Nanobody variants against a bacterial nuclear transport factor 2 family protein

Target sequence: MEADDLAAVTALVHSYAELLDGGDLDGVTQLFARAVWRSGGHELRTQEQVRRSYAGVVLYDGVPRTKHVITNVTVEVATDRATAAARSYFTVLQALPDLPLQPIIAGRYHDRFARDAGGWYFSEREIIVDLTGDLSRHYPAGAG

Starting nanobody, numbered sequentially along the chain: EVQLVESGGGLVQAGGSLRLSCVASGIDIYQHYIAWYRQPPGNERDWVATIFVGSINYADSVKGRFTVSRDNAKNTLYLQMNSLEPEDTATYYCWDRFADIWGQGTLVTVSS

Folding the sequences together gives this model.
């Protein structure tokens, strides 16, 4: 049913936040295993490329100490139920013992999905970063 | 293809100023995490400054003397270097963290 498709695609949009905030970086790379990941004209097409893009994320006892808050979710499923698109906002919050809770980055996801016998999966994610705060404790500059 | 090309290096006396440019092609420089690094002769590359969307950060050694700016219409990043010291002598590179691409570098020599 179309309602089941909407729920499944919406669940994929939210699952990224849960995997990443849980420190499951392998799970993140698997989520996009069949997808093209895009930012500012640059594309990542392999799991290794996606994995390398997350290598700079700082983990504190195995987790990034962030919350990705996904909002403004809209989903459109194609009439043949073979593809879908979603758009959403993201806001990333961070707190540490010596860092008060604060937003560190916000933007938009423009996502595409395909379906096969196993269900729905990401075929594309474009990230558009609109706002930045202090990313130094999450994705530091110059740390090497 | 993604490319970064630095320019504006040269010989300058201590206390002087230079402005370096990093021209990007194949990407939207505003959406990318771009950094300036420098490599002093016989030494490793040191981080200088980073720009990403609205955030700019500087290494302590250059804070107050160097300024990063960006012209999105020209897809160009700038490094304005003031009050130059002999210790600032280095080859300066820009780096796109997301694409993992370095420019060829531009040499800055500060004479005493």
């Amino acid at each position: 049913m179309e309602a089941d498709d909407l729920a499944a695609v919406t669940a994929l949009v939210h699952s990224y936040a849960e995997l990443l905030d849980g420190g499951d970086l392998d799970g993140v790379t698997q989520l996009f295993a069949r997808a093209v990941w895009r930012s500012g004209g640059h594309e990542l097409r392999t799991q290794e490329q996606v994995r390398r893009s997350y290598a700079g994320v700082v983990l504190y006892d195995g987790v990034p100490r962030t919350k990705h808050v996904i909002t403004n979710v809209t989903v459109e499923v194609a009439t043949d139920r073979a593809t879908a698109a979603a758009r959403s906002y993201f806001t990333v919050l961070q707190a540490l013992p010596d860092l008060p809770l604060q937003p560190i980055i916000a933007g938009r996801y423009h996502d595409r999905f395909a379906r096969d016998a196993g269900g729905w999966y990401f075929s594309e994610r474009e990230i558009i970063v609109d706002l930045t705060g202090d990313l130094s404790r999450h994705y530091p500059a110059g740390a090497g | 293809e993604v490319q970064l090309v630095e320019s504006g290096g040269g010989l300058v006396q201590a206390g002087g100023s230079l402005r370096l440019s990093c021209v990007a092609s194949g990407i939207d420089i505003y959406q990318h995490y771009i950094a300036w690094y420098r490599q002093p002769p016989g030494n490793e590359r040191d981080w200088v400054a980073t720009i990403f969307v609205g955030s700019i950060n500087y290494a302590d050694s250059v804070k107050g003397r160097f300024t990063v700016s960006r012209d999105n219409a020209k897809n160009t990043l700038y490094l304005q270097m003031n009050s130059l010291e002999p210790e600032d002598t280095a080859t300066y590179y820009c780096w796109d963290r997301f694409a993992d691409i370095w420019g060829q570098g531009t040499l800055v020599t500060v004479s005493s």

Every structure and every verdict on binding here is a computed prediction, not a measurement.

Variant 1. Per the model, I27L, Y33N and G54A together probably lower affinity sharply. No reliable pose emerges. In the starting design, binder I27 in CDR1 only grazes target G40 and H42, while binder Y33 lies against target Y139 and A141 and hydrogen-bonds to the backbone of P140 and A141. Binder G54 in CDR2 bonds through its backbone to target T132. The short asparagine may cover too little of the tyrosine's site, but no single mutation can be blamed.

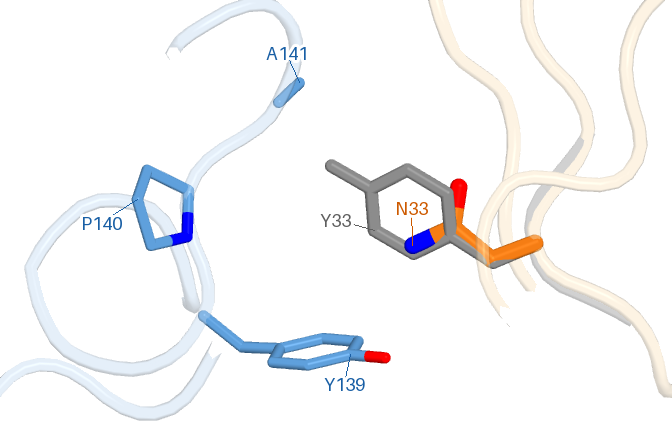
Y33N overlaid on the earlier pose beside target Y139, P140 and A141, with the old side chain gray, the new one orange and the target's residues blue. These views use one predicted model apiece and draw its polar contacts as dashes; the description keeps to bonds found in a majority of the models.

Variant 2. Versus the running best, still the starting design, D28S is predicted to bind far worse. Binder D28 in CDR1 rests on target G40 and shares a backbone-to-backbone hydrogen bond with it. Serine could make the same bond, so the contacts do not explain why the model no longer settles on a pose. The aspartate may help hold the loop in shape.

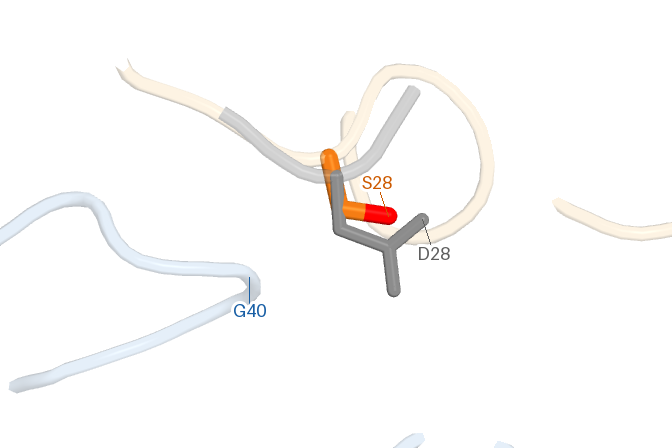
D28S beside target G40.

Variant 3. The combination of D28W, Y33R and R97W is expected to impair binding severely. Binder R97 in CDR3 originally lies on target Y139 and hydrogen-bonds to it and to the P140 backbone. The variant therefore alters both that contact and the neighboring one from binder Y33, while placing a bulky ring near target G40. With no dependable pose, these effects cannot be separated.

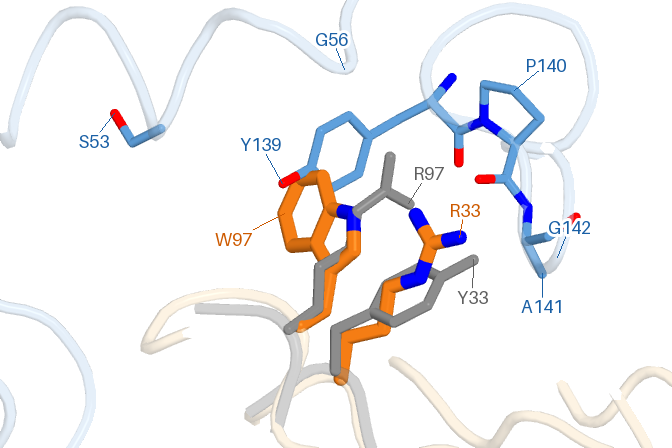
Y33R and R97W overlaid on the earlier pose near target S53, Y139, P140 and A141.

Variant 4. In the model, Y33R with S55P probably weakens affinity greatly. Binder S55 in CDR2 hydrogen-bonds to target T132 and the G133 backbone. Proline has neither a hydroxyl nor a backbone NH, and arginine puts a charge against the largely nonpolar surface of target Y139 and A141. Either change could account for the lack of a trustworthy pose.

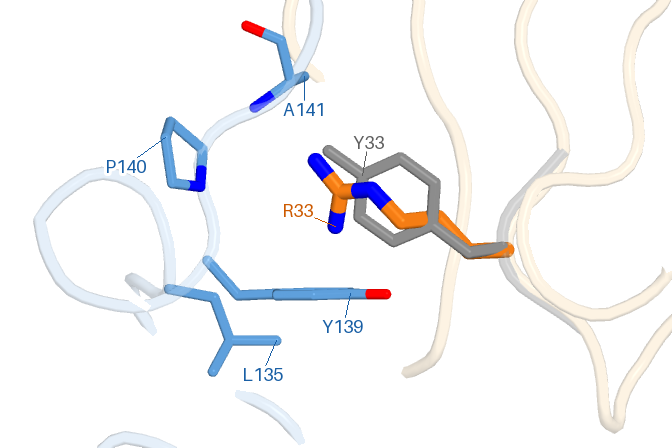
Y33R overlaid on the earlier pose near target L135, Y139, P140 and A141.

Variant 5. Against the running best, the pair Q31S and V53I is predicted to bind much more weakly. Binder Q31 in CDR1 touches target G40, I128 and V129 and hydrogen-bonds to the V129 backbone. Binder V53 in CDR2 sits on target V129 and T132. Serine may be too short to reach the strand, or isoleucine may crowd it, but the model offers no firm pose to distinguish the two.

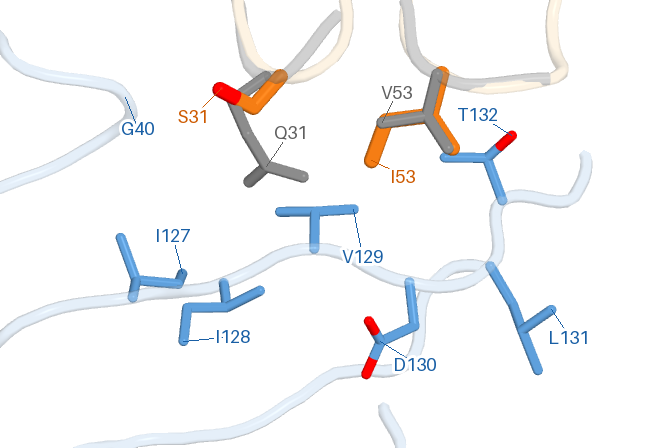
Q31S and V53I overlaid on the earlier pose near target G40, I128, V129 and T132.

Variant 6. G54S probably makes no difference to predicted binding. Binder G54 hydrogen-bonds to target T132 through its backbone, and serine bonds to the same residue through its side chain. The position evidently has room for a small polar group, though exchanging one bond for another seems to gain nothing. The starting design remains the running best.

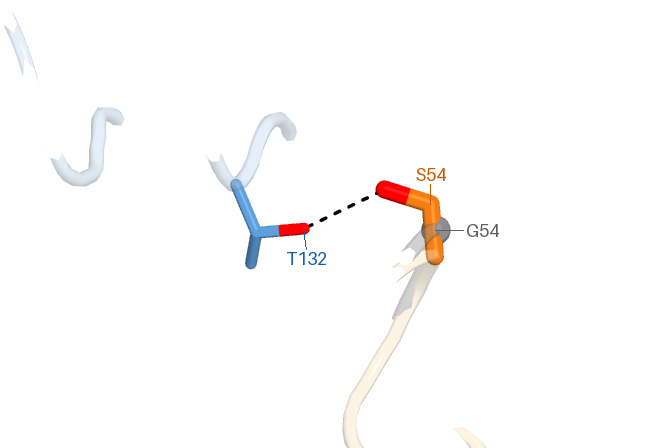
G54S beside target T132.

Variant 7. Per the model, F52P, V53P and R97T together probably cause a large fall in affinity. No convincing pose is found. Binder F52 in CDR2 normally covers a mostly hydrophobic patch of target I105, V129, T132 and L135. Consecutive prolines would remove that ring and constrain the backbone of a loop that bonds to target T132. Threonine at binder position 97 may also fall short of target Y139.

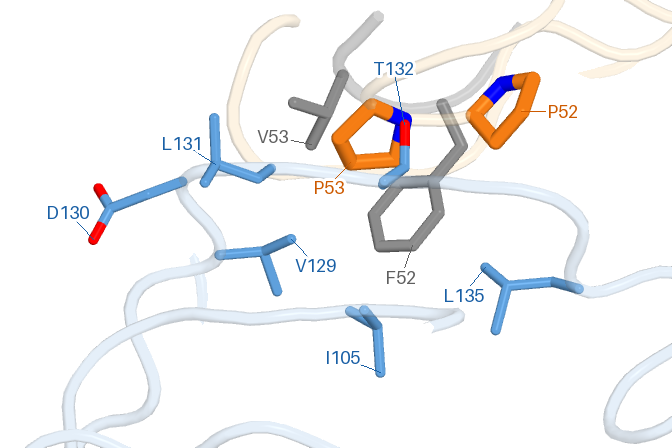
F52P and V53P overlaid on the earlier pose near target I105, V129, T132 and L135.

Variant 8. Versus the running best, the variant with G26R, Y33R and R97K is predicted to bind worse. Binder R26 in CDR1 only brushes the target, much as glycine did. Binder R33 keeps contact with target Y139 and bonds to its backbone, but gives up P140 and A141. Binder K97 moves to target G144, and binder F98 leaves target Y139 for W37. A looser hold around Y139 is a plausible cost, which new contacts with target A141 and A143 apparently do not repay.

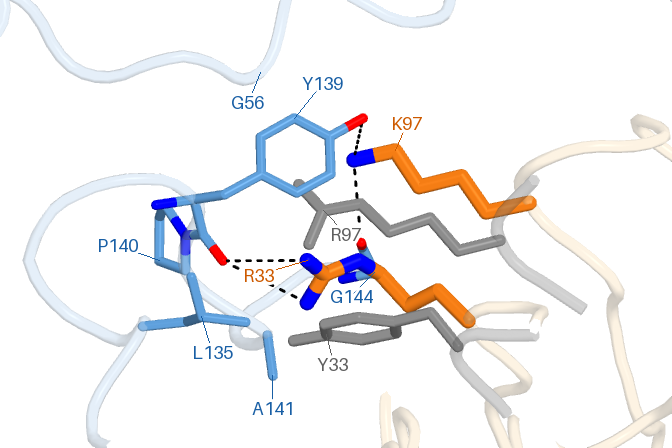
Y33R and R97K near target Y139, P140, A141 and G144.

Variant 9. Y33M with G54S is expected to improve binding. Binder M33 gives up the tyrosine's hydrogen bonds and lies against target L135 and A141, while binder S54 again bonds to target T132. Binder W95 and R97 gain contact with target A141, although binder W47 loses it and R97 loses its bond to target Y139. Since G54S alone was neutral, methionine is the likelier source of the gain, perhaps because a flexible, nonpolar chain suits this surface. Both mutations enter the running best.

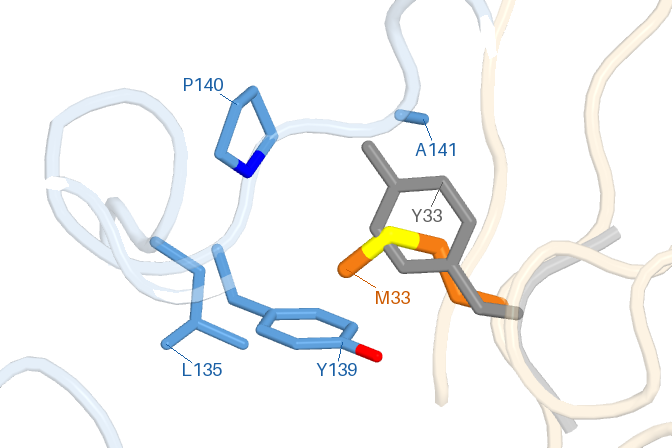
Y33M near target L135, Y139, P140 and A141.

Variant 10. According to the model, F52L, S55Y and D100N together probably boost affinity. Binder L52 keeps a backbone bond to target T132 but covers less of the hydrophobic patch than phenylalanine. Binder Y55 trades serine's side-chain bonds for broad contact with target T132, D134, L135 and S136. In CDR3, binder D100 had no stable partner, whereas N100 rests against target R52, and binder F98 now reaches target W37. The added surface may explain the gain, though no mutation is isolated. All three are carried forward.

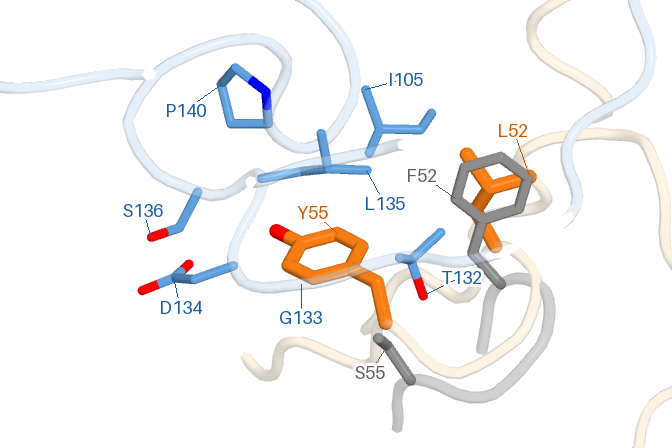
S55Y and F52L near target I105, T132, D134, L135 and S136.

Variant 11. Relative to the new running best, L52N with N100D is predicted to bind far worse. The model cannot place the binder reliably. Asparagine at binder position 52 brings a polar amide to a site where phenylalanine and leucine both fit, which may be costly. N100D undoes the change that brought contact with target R52. An acid might seem a natural partner for arginine, but the earlier D100 formed no lasting contact with it.

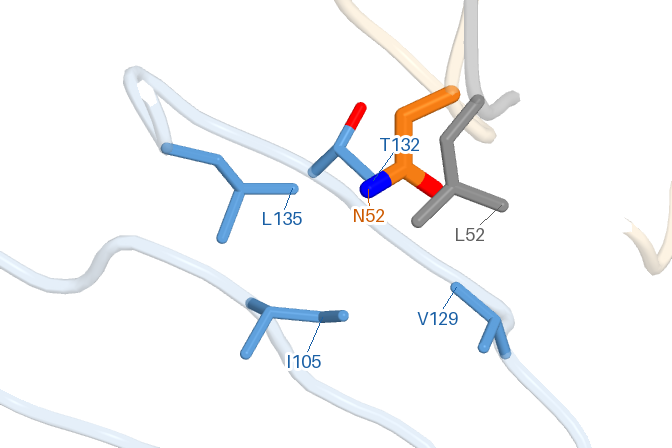
L52N overlaid on the earlier pose near target I105, V129, T132 and L135.

Variant 12. Y30R with F98L is expected to impair binding greatly. Binder Y30 in CDR1 only skims target D130, and arginine finds no steady partner despite the opposite charge. Binder F98 in CDR3 spreads across target W37, R38, S39, H42 and L44. Leucine loses R38 and S39, and binder I27 and H32 also lose contact with this region. The smaller side chain probably fills the site less well, although Y30R may contribute.

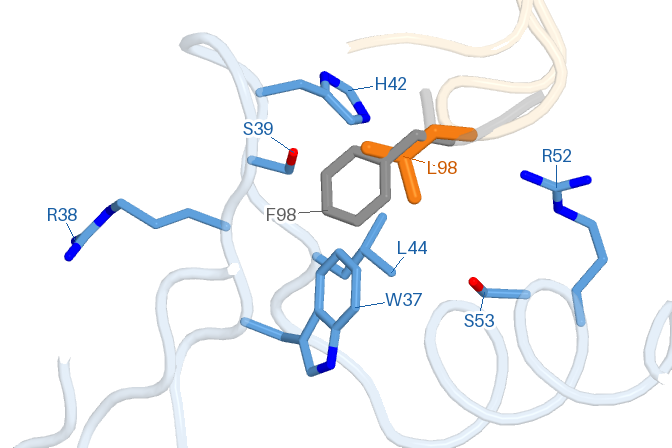
F98L near target W37, R38, S39, H42 and L44.

Variant 13. Per the model, I27V probably leaves affinity unchanged. Binder I27 lies against target H42, whereas the shorter valine only grazes G40 and H42. Binder H32 gains a hydrogen bond to target S39, which may offset the lost packing. The running best keeps isoleucine.

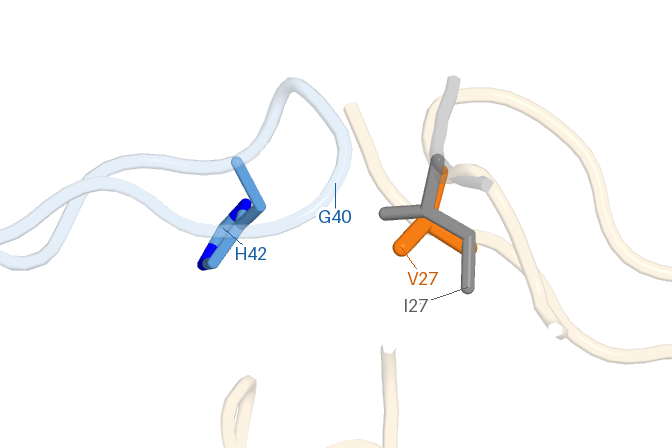
I27V beside target G40 and H42.

Variant 14. Versus the running best, the pair Q31L and T50N is predicted to bind much worse. The nanobody adopts a different pose, with binder L31 against target A7, A8 and A11 instead of G40, I128 and V129. Binder T50 in CDR2 had rested on target A141, but asparagine has no stable contact. Leucine cannot make glutamine's side-chain bond to the V129 backbone, so an anchor may have been lost, though either mutation could drive the move.

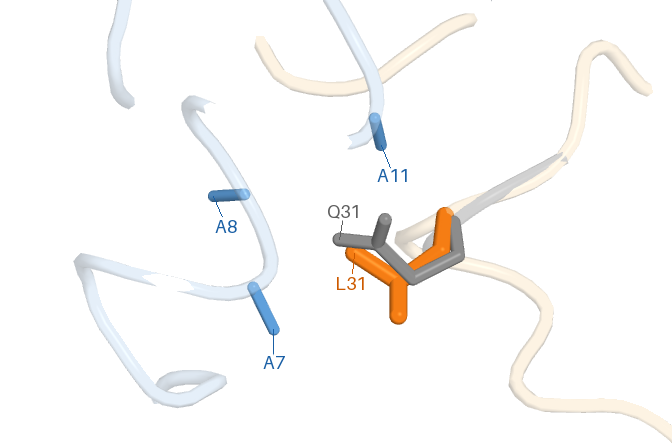
Q31L near target A7, A8 and A11, with the old binder overlaid on the new pose.

Variant 15. R97W is expected to improve binding. Binder R97 lay on target Y139 and hydrogen-bonded to it. Tryptophan keeps the packing, extends it to target S53 and bonds through its backbone to target R52. Binder N100 also gains a bond to target R52, and binder T50 one to the A141 backbone, while binder S54 loses one to the T132 backbone. The broad ring seems to bridge the target's helix and Y139. Its presence in variant 3 shows how companion mutations and background can hide a useful change. R97W joins the running best.

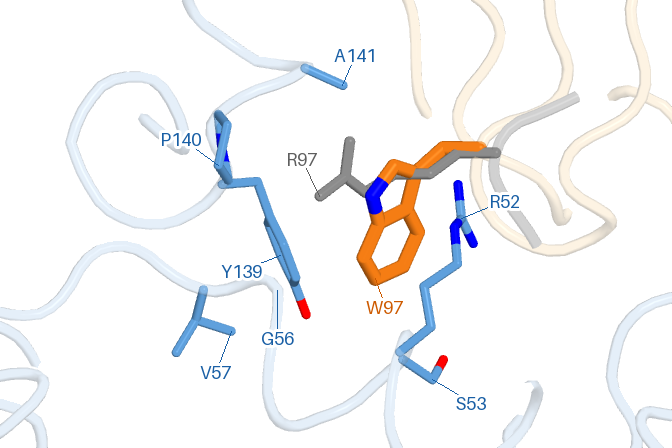
R97W near target R52, S53 and Y139.

Variant 16. In the model, L52I with Y55D probably lowers affinity steeply. In the running best, binder L52 contacts target V129, T132 and L135, but isoleucine retains only V129. Binder Y55 spans target T132, D134, L135, S136 and G142, whereas aspartate bonds only to T132. The pose shifts, and binder D28 parts from target G40. Loss of the ring, an acid near target D134 and isoleucine's branching close to the backbone are all possible causes.

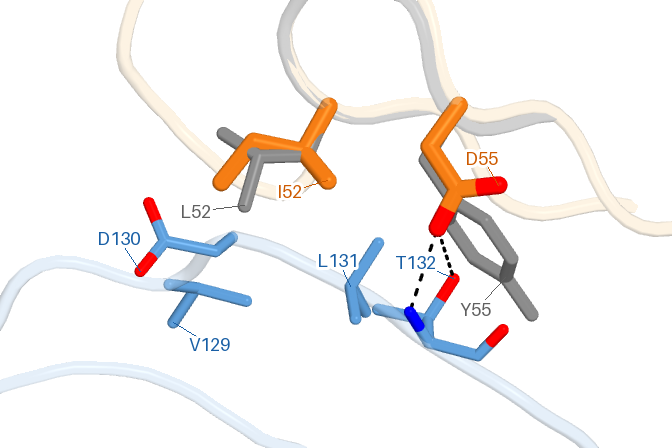
Y55D and L52I near target V129, D130, L131 and T132, with the old binder overlaid on the new pose.

Variant 17. Compared with the running best, F98K is predicted to bind far worse. No credible pose remains. Lysine replaces the binder's ring on target W37, R38, S39, H42 and L44 with a narrow, charged chain, which probably covers the patch poorly and may be costly to bury. This single mutation agrees with variant 12 in suggesting that the site needs a broad nonpolar side chain.

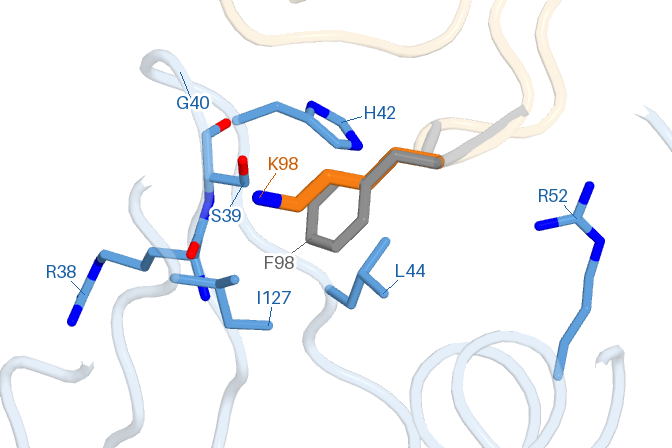
F98K overlaid on the earlier pose near target R38, S39, H42 and L44.

Variant 18. T50E with S54R is expected to impair binding severely. Binder T50 fits against target A141 and G142 and bonds to the A141 backbone, while binder S54 bonds to target T132 through both backbone and side chain. Each mutation puts a long, charged residue where a small one sits close to the target. Crowding at either site could explain why no reliable pose is found.

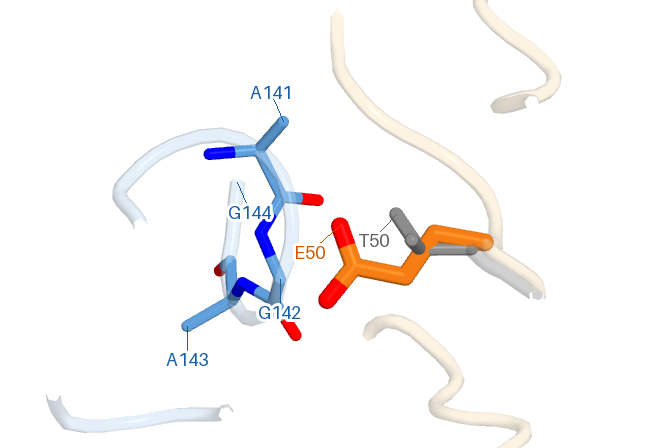
T50E overlaid on the earlier pose near target A141, G142, A143 and G144.

The best design overall is variant 15, which carries Y33M, F52L, G54S, S55Y, R97W and D100N. It is predicted to bind far better than the start, and its modelled interface is confident.

Final sequence: EVQLVESGGGLVQAGGSLRLSCVASGIDIYQHMIAWYRQPPGNERDWVATILVSYINYADSVKGRFTVSRDNAKNTLYLQMNSLEPEDTATYYCWDWFANIWGQGTLVTVSS

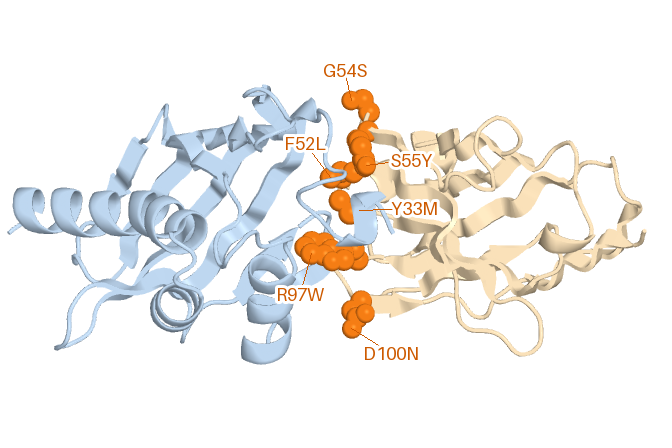
The whole final complex, with the target pale blue, the binder pale orange and the side chains that differ from the start as orange spheres.

The predictions favor broad aromatic side chains in CDR3, with binder W97 between target S53 and Y139 and binder F98 on the patch around target W37, H42 and L44. The evidence here is firmest, because both positions were mutated singly. Binder N100 adds a polar contact with target R52.

In CDR1, the predictions favor keeping D28 against target G40 and Q31 bonded to the target V129 backbone, with a flexible, nonpolar M33 against target Y139 and A141. In CDR2, they favor a small T50 beside target A141, nonpolar L52 and V53 on target V129 and T132, and Y55 along the target loop from D134 to S136. Most of these preferences are inferred from combined mutations. Binder position 54 tolerates glycine or serine, and position 27 isoleucine or valine.

The predictions argue most directly against serine at binder position 28 and lysine at 98. With less certainty, they also disfavor prolines in CDR2, arginine at 33, a polar residue at 52, an acid at 55, long charged chains at 50 or 54, and replacing Q31.